# Side-chain substitutions in a nanobody designed against a TonB C-terminal domain-containing protein

The target was a TonB C-terminal domain-containing protein from Flavobacterium.

Target sequence: MRKLIQVVFLVFSIISFSQEKEKTVVVNDVQIIDLNSEIIPLTIVEQAPAFPNCKGIAIEKSQECFQTELMNHLKNNFRYPELAMEENIQGRFIAKFIIDENGTVIIQEIVGPNEAEILREEVKRIVLKLPKFEPAKHKGNIVKVKHSLPLTFKLQ

Starting nanobody, numbered sequentially along the chain: EVQLVESGGGLVEAGGSLRLSCVASGLTFRLPIMAWFRQVPGQEREFVSHIWVVDSDPYYADSVKGRFTISRDNAKNAMYLQMNELKPDDTAVYYCAATPTFSLGPRDPEDYDFWGQGTQVTVSS

Predicted structure:
Amino acid sequence: MRKLIQVVFLVFSIISFSQEKEKTVVVNDVQIIDLNSEIIPLTIVEQAPAFPNCKGIAIEKSQECFQTELMNHLKNNFRYPELAMEENIQGRFIAKFIIDENGTVIIQEIVGPNEAEILREEVKRIVLKLPKFEPAKHKGNIVKVKHSLPLTFKLQ
Amino acid sequence: EVQLVESGGGLVEAGGSLRLSCVASGLTFRLPIMAWFRQVPGQEREFVSHIWVVDSDPYYADSVKGRFTISRDNAKNAMYLQMNELKPDDTAVYYCAATPTFSLGPRDPEDYDFWGQGTQVTVSS
């Protein structure tokens, strides 16, 4: 038993190539491809997605430009819904979204209080108003990135 | 890691002026909102003022309106508080605070993630 395990372990010196498996999901004549694409956290990607105002900026400034323009987007678009104010509905939300290889925003999940649906819809609206981005790049490749955006609705 | 460092505190006579500074370091981006709080021993931290980086939009607590002016230097990630017409009631430790989390008009200490160690302001009669 031990000698057989040692022989198997020593024979595993062959360099093997890794081939990503393609998975295809077909739904009503629509083919959904690329289920094996890797999604990188936006905060660690080498070149962040670019807002229109960030195009052509140096790669090492891409993260700062993205975060600054994201805050501009939030300040310009954040509203406290009138019905939520009238009913004293408050909450903290995390918008989880992807920016894909085409620079398109895709909402994955909006985490927050279930009883605050009015506010959840406002978070969704704000995120879906994000522009089309120049896509992120990592190690010379265009990549999908994921981001978590915390938002708080608090009445003063 | 984000670090906030206050300076400019001291002793001043009533009616005098001081200018506080806060410099943020350890970031690759500008903090969207920075604020001043103050604390008298035995009391909770009191909101003084905050400012948005995007348009330098200031907001003040009623107790300091017209006497205090908040401003920013976005290139240095720095914030300032010009305090004029100081009163003995302005005596406190003044804290710089900042947050990357977005909310409208954050005025509670729990709304802020990063804090300086504070600078003492003492206003004598």

Every structure and every effect on binding described here was predicted by computation, not measured.

## 1. Positions 54 and 108

With alanine in place of Val54 in the binder's CDR2 and glutamine in place of Asp108 in CDR3, computed binding went down. These substitutions shortened a hydrophobic side chain and removed a negative charge. Neither the variant nor the starting design could be placed reliably on the target, so no contact explained the decline. The starting design remained the reference.

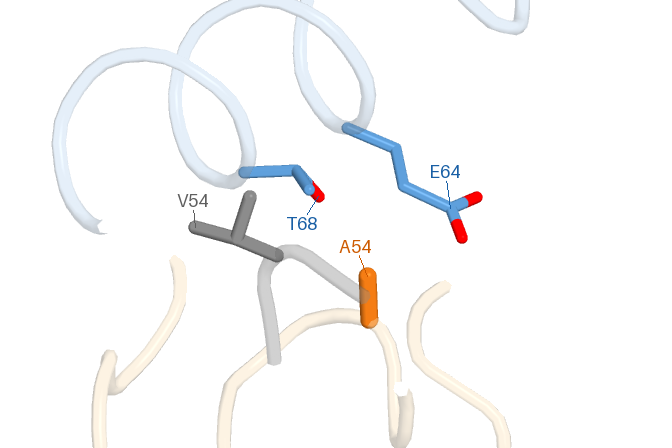
Alanine in place of Val54 near target Glu64 and Thr68, with the old binder laid onto the new pose; close-ups show the old side chain in gray, the new in orange and target residues in blue. Throughout, dashed lines are the polar contacts of just the one model drawn; the text counts only contacts that most of the models share.

## 2. Position 102

Aspartate in place of Phe102, in CDR3, scored below the reference in the prediction. A large aromatic ring had given way to a small charged group that is costly to bury. Both poses were uncertain, however, and the loss could not be traced to a contact. Phe102 was retained.

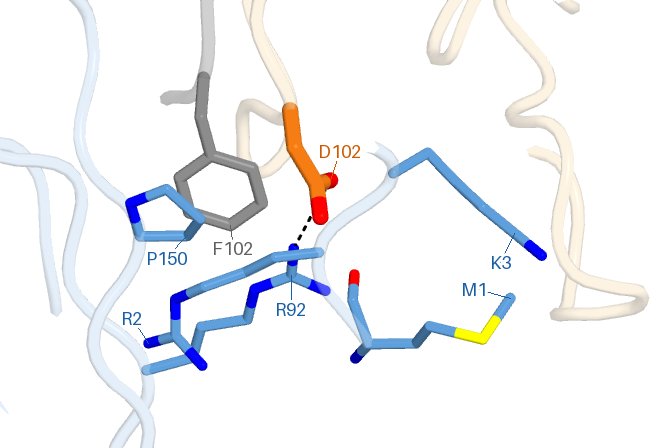
Aspartate in place of Phe102, with the old binder laid onto the new pose and target Met1, Arg2, Lys3, Arg92 and Pro150 drawn.

## 3. Positions 104 and 108

A variant with phenylalanine in place of Leu104 and alanine in place of Asp108, both in CDR3, came out behind in the prediction. Again there was no dependable pose, and the effect of the larger side chain could not be separated from that of the lost charge. Neither substitution was kept.

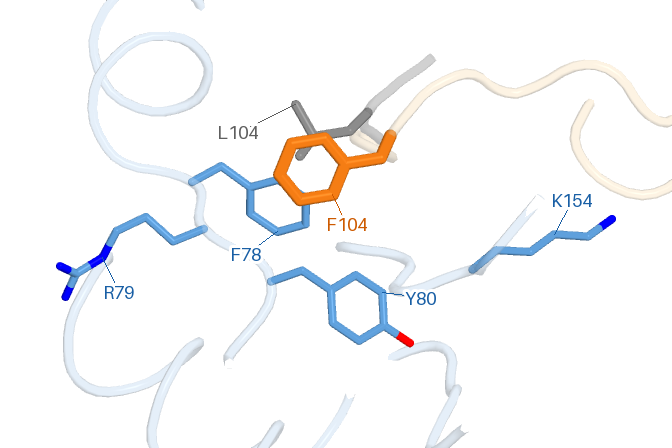
Phenylalanine in place of Leu104, with target Phe78, Arg79, Tyr80 and Lys154.

## 4. Position 100

Glutamine in place of Pro100, in CDR3, was predicted to stabilize the complex, and the variant became the reference. The design now had a defined pose, although Gln100 itself made no consistent contact with the target. The benefit was therefore probably indirect. Proline restricts the backbone and lacks an amide hydrogen, so its removal may have let the loop take a shape better suited to the target.

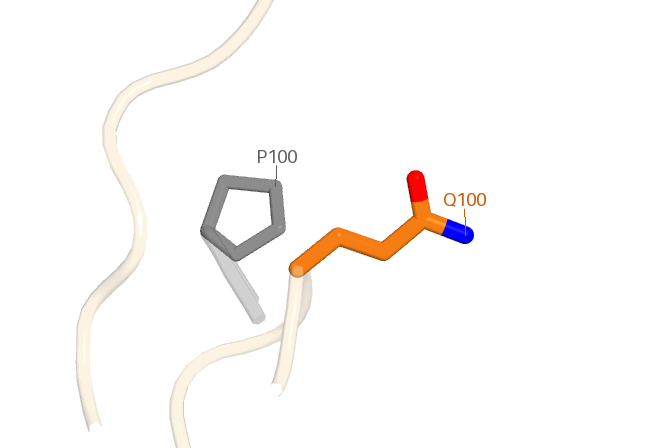
Glutamine in place of Pro100, with no target residue close enough to be drawn.

## 5. Positions 57 and 108

Computed binding went down with leucine in place of Asp57 in CDR2 and glutamate in place of Asp108 in CDR3. In the reference, Asp57 had rested against Lys75 of the target's helix and formed a salt bridge with it, while Asp108 had paired with target Lys154. Leucine could not form such a bridge, and glutamate held its charge farther from the backbone. Either change might have accounted for the variant's uncertain pose, and both were discarded.

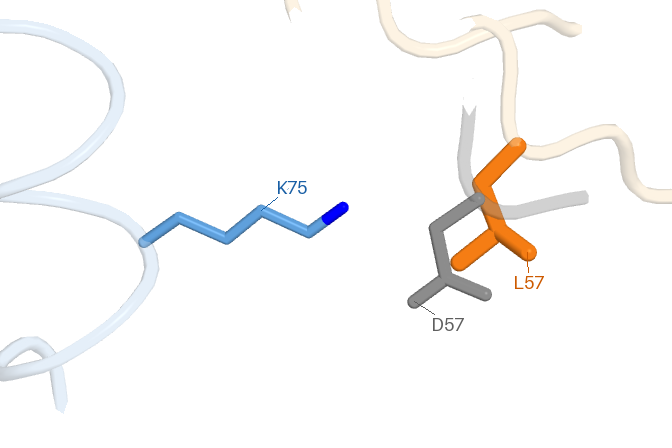
Leucine in place of Asp57, with target Lys75.

## 6. Positions 55 and 104

Leucine in place of Asp55 in CDR2, together with methionine in place of Leu104 in CDR3, scored far below the reference in the prediction. Asp55 had also packed against target Lys75 and formed a salt bridge with it, and Leu104 had lain against target Phe78. The variant had no reliable pose. Because methionine preserved hydrophobic character, the loss of the aspartate seemed the likelier cause, although the pair did not isolate it. The reference was unchanged.

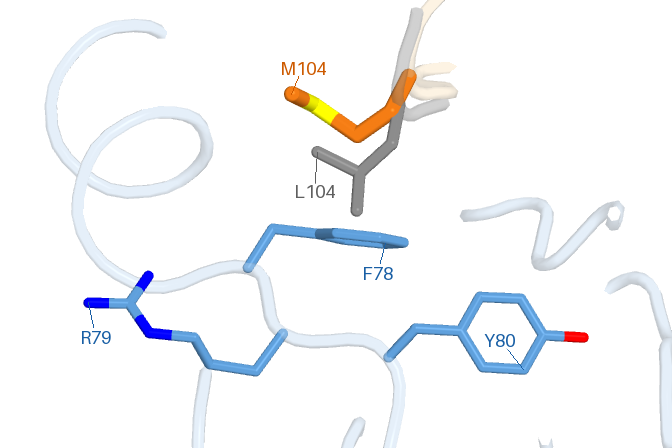
Methionine in place of Leu104, with target Phe78, Arg79 and Tyr80.

## 7. Positions 54 and 101

Histidine in place of Val54 in CDR2 and serine in place of Thr101 in CDR3 were together predicted to destabilize the complex greatly. Val54 had sat on the target's helix against Thr68, Met71 and Asn72, and Thr101 on a target strand at Pro150 and Leu151. Histidine was bulkier and more polar than valine, while serine lacked threonine's methyl group. The fit may have suffered at either site, but the pose became too uncertain to tell, and neither substitution was carried forward.

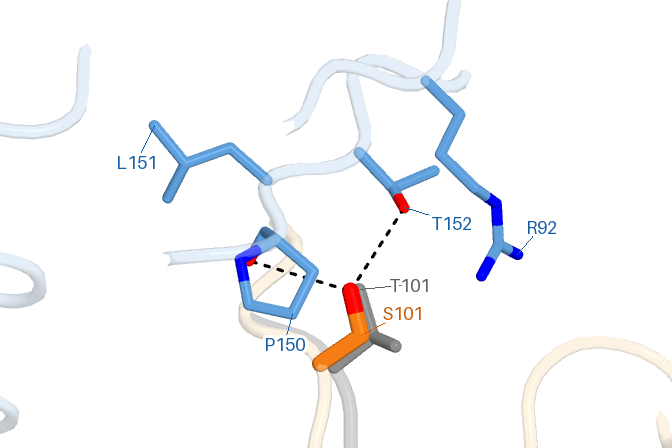
Serine in place of Thr101, with target Arg92, Pro150, Leu151 and Thr152.

## 8. Positions 102 and 107

With glutamine in place of Phe102 and isoleucine in place of Arg107, both in CDR3, the variant came out far behind in the prediction. The ring of Phe102 had lodged among target Leu74, Lys75, Phe78 and Leu151, between helix and strand, while its backbone hydrogen-bonded to that of target Thr152. Arg107 had only grazed target Gln156.

The variant lost its defined pose and was set aside. A polar amide would fill this largely hydrophobic site poorly, a reading consistent with the earlier aspartate result, though a contribution from Ile107 could not be excluded.

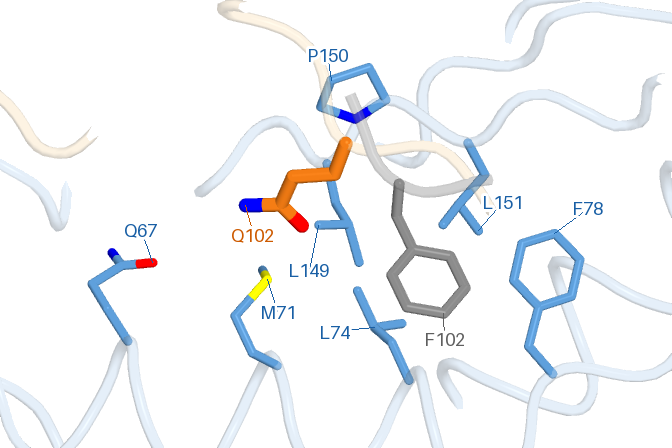
Glutamine in place of Phe102, with target residues including Met71, Leu74, Phe78 and Leu151.

## 9. Positions 32 and 107

Computed binding went down sharply with serine in place of Pro32 in CDR1 and lysine in place of Arg107 in CDR3. Pro32 had packed against target Met71, whereas Arg107 lay at the fringe near target Gln156. Lysine kept the positive charge, but serine gave up both a nonpolar ring and its backbone constraint. This suggested, without establishing, that position 32 was why no convincing pose remained. The reference stood.

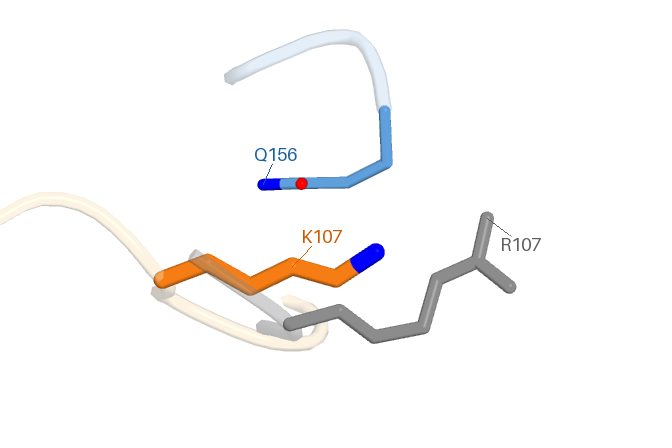
Lysine in place of Arg107, with target Gln156.

## 10. Position 106

Isoleucine in place of Pro106, in CDR3, scored far below the reference in the prediction and was not adopted. The proline had made only glancing contact with target Gln156, too little to explain why the variant could no longer be placed with confidence. An altered loop conformation was one possible cause.

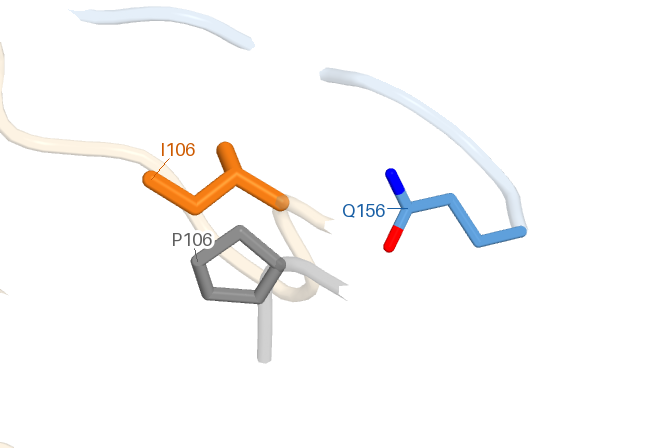
Isoleucine in place of Pro106, with target Gln156.

## 11. Positions 106 and 107

Isoleucine in place of Pro106, combined with leucine in place of Arg107, came out far ahead in the prediction and became the reference. Both original residues had merely brushed target Gln156. Ile106 remained peripheral, near target Lys154 and Gln156, but Leu107 packed against Thr152 on the target strand.

The pose also shifted. Binder Arg30 exchanged its packing on target Gln67 for a salt bridge with Glu64, binder Val53 met target Met71, and binder Thr101 gained a hydrogen bond to the backbone of target Leu151. Binder Val54 lost contact with target Thr68, and binder Asp55 lost its salt bridge with target Lys75.

Since Ile106 alone had been strongly unfavorable, Leu107 made the difference in that background, perhaps by offering a nonpolar surface to target Thr152 and removing a positive charge near Lys154. Leu107 was never tested alone, so its dependence on Ile106 remained unknown.

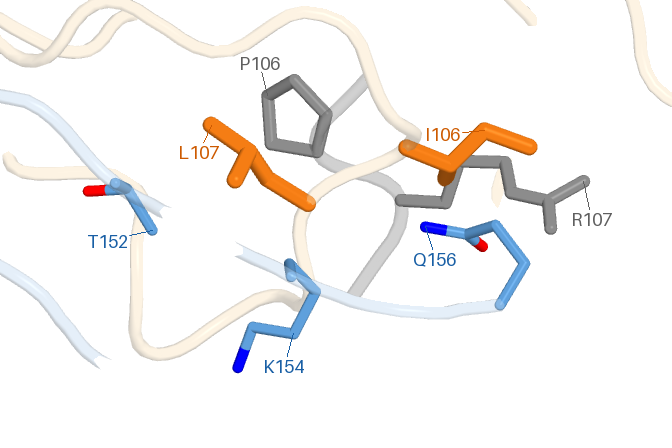
Leucine in place of Arg107 and isoleucine in place of Pro106, with target Thr152, Lys154 and Gln156 and the old binder laid onto the new pose.

## 12. Position 104

Tryptophan in place of Leu104, in CDR3, was predicted to destabilize the complex markedly. Leucine had packed against target Phe78, and the larger ring reached Lys75 as well. Binder Asp55 and Asp57 regained their salt bridges with that lysine, and binder Leu107 came against target Gln156. However, binder Val53 left target Met71, and binder Thr101 lost its hydrogen bonds to the backbone of target Leu151 and Thr152.

The bulky ring apparently disturbed the seating of CDR3 on the strand, a cost that the added salt bridges did not offset. Leu104 stayed in the reference.

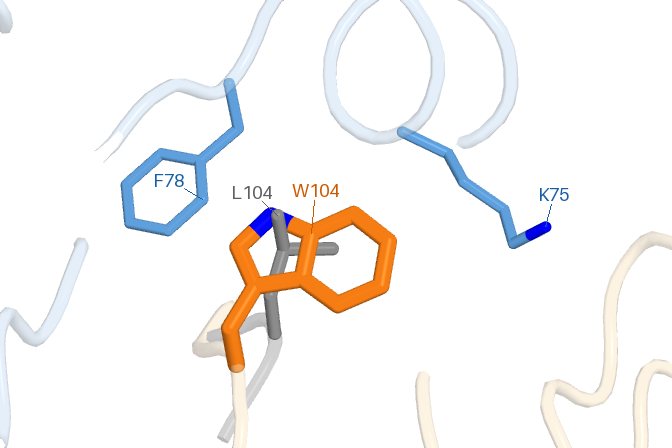
Tryptophan in place of Leu104, with target Lys75 and Phe78.

## 13. Position 99

With isoleucine in place of Thr99, in CDR3, computed binding went down steeply and the pose became unreliable. Thr99 had only just reached target Arg92, so direct contact did not explain a loss of this size. Its small size or its hydroxyl may have supported the shape of the loop. Threonine was kept.

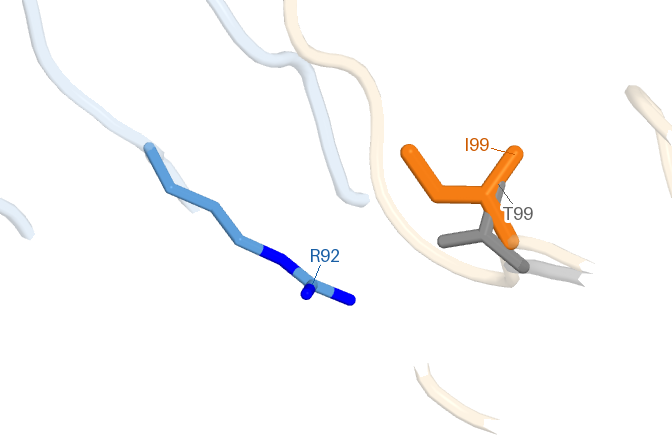
Isoleucine in place of Thr99, with target Arg92 and the variant laid onto the earlier design's pose.

## 14. Positions 100 and 101

Lysine in place of Gln100 and leucine in place of Thr101, both in CDR3, came out far behind in the prediction. Gln100 had made only marginal contact with target Pro150. Thr101, by contrast, had packed against target Arg92, Pro150 and Thr152, hydrogen-bonding to Thr152 and to the backbone from Pro150 through Thr152.

Leucine, larger and without a hydroxyl, probably could not reproduce this fit, although Lys100 also added a positive charge in the region of target Arg92. The variant had no dependable pose and was dropped.

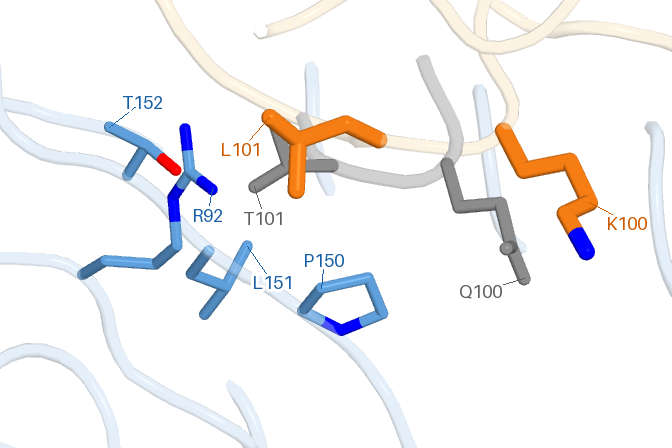
Leucine in place of Thr101 and lysine in place of Gln100, with target Arg92, Pro150, Leu151 and Thr152.

## 15. Positions 30 and 104

Serine in place of Arg30 in CDR1, with methionine in place of Leu104 in CDR3, scored above the reference in the prediction, and both were carried forward. Arg30 had packed against target Glu64 and formed a salt bridge with it, whereas Ser30 only skimmed target Gln67. Met104 lay against target Phe78, as leucine had.

The contacts did not explain the gain, and neither substitution could be credited separately. The result did indicate that the Glu64 salt bridge was dispensable and that methionine was tolerated here, strengthening the suspicion that losing Asp55 had caused the decline in variant 6.

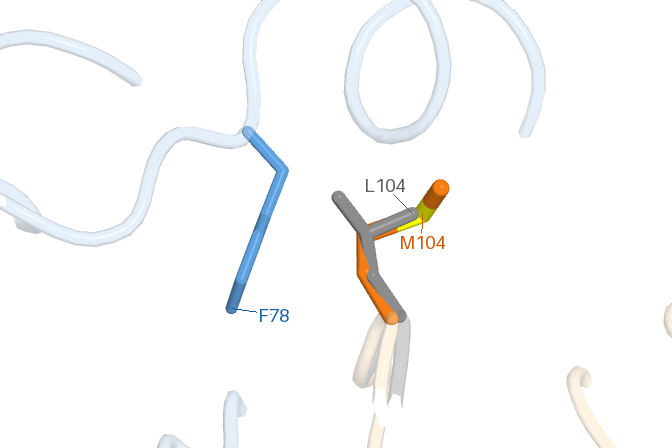
Methionine in place of Leu104, with target Phe78.

## The resulting design and the target's preferences

Variant 15 was the best design overall, with a confidently modelled interface and predicted binding far above that of the start. It carried Ser30, Gln100, Met104, Ile106 and Leu107.

Final sequence: EVQLVESGGGLVEAGGSLRLSCVASGLTFSLPIMAWFRQVPGQEREFVSHIWVVDSDPYYADSVKGRFTISRDNAKNAMYLQMNELKPDDTAVYYCAATQTFSMGILDPEDYDFWGQGTQVTVSS

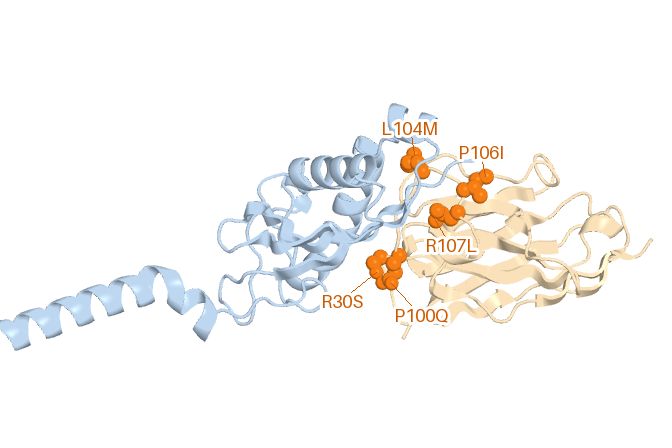
The whole final complex, with the target in pale blue, the binder in pale orange and side chains that differ from the start as orange spheres.

The predictions favored a CDR3 seated along the target strand from Pro150 to Thr152. Binder Thr101 provided compact packing and hydrogen bonds there, Ser103 hydrogen-bonded to the backbone of target Thr152, and Phe102 paired its backbone with the strand while its ring packed among target Leu74, Lys75, Phe78 and Leu151. Medium-sized hydrophobic side chains suited the flanks, with leucine or methionine at binder position 104 against target Phe78, and Leu107, accompanied by Ile106, against target Thr152. Glutamine was preferred to proline at binder position 100.

On the target's helix, the favored model placed nonpolar binder residues, with Pro32, Val53 and Val54 around Met71 and Phe29 against Gln63, Glu64 and Gln67. Binder Asp55 made a backbone hydrogen bond with target Lys75. Acidic side chains met the target's basic residues, with binder Asp108 and Asp111 at Lys154 and Asp113 at Arg92. Of these helix and charge contacts, several were never varied and the rest only in paired substitutions.

The predictions argued against polar replacements for binder Phe102, tryptophan at 104, isoleucine at 99 and isoleucine at 106 while Arg107 remained. Less directly, they discouraged altering Thr101. Above all, they favored preserving the hydrogen bonds to the target strand and the packing around Met71 over adding salt bridges to the helix.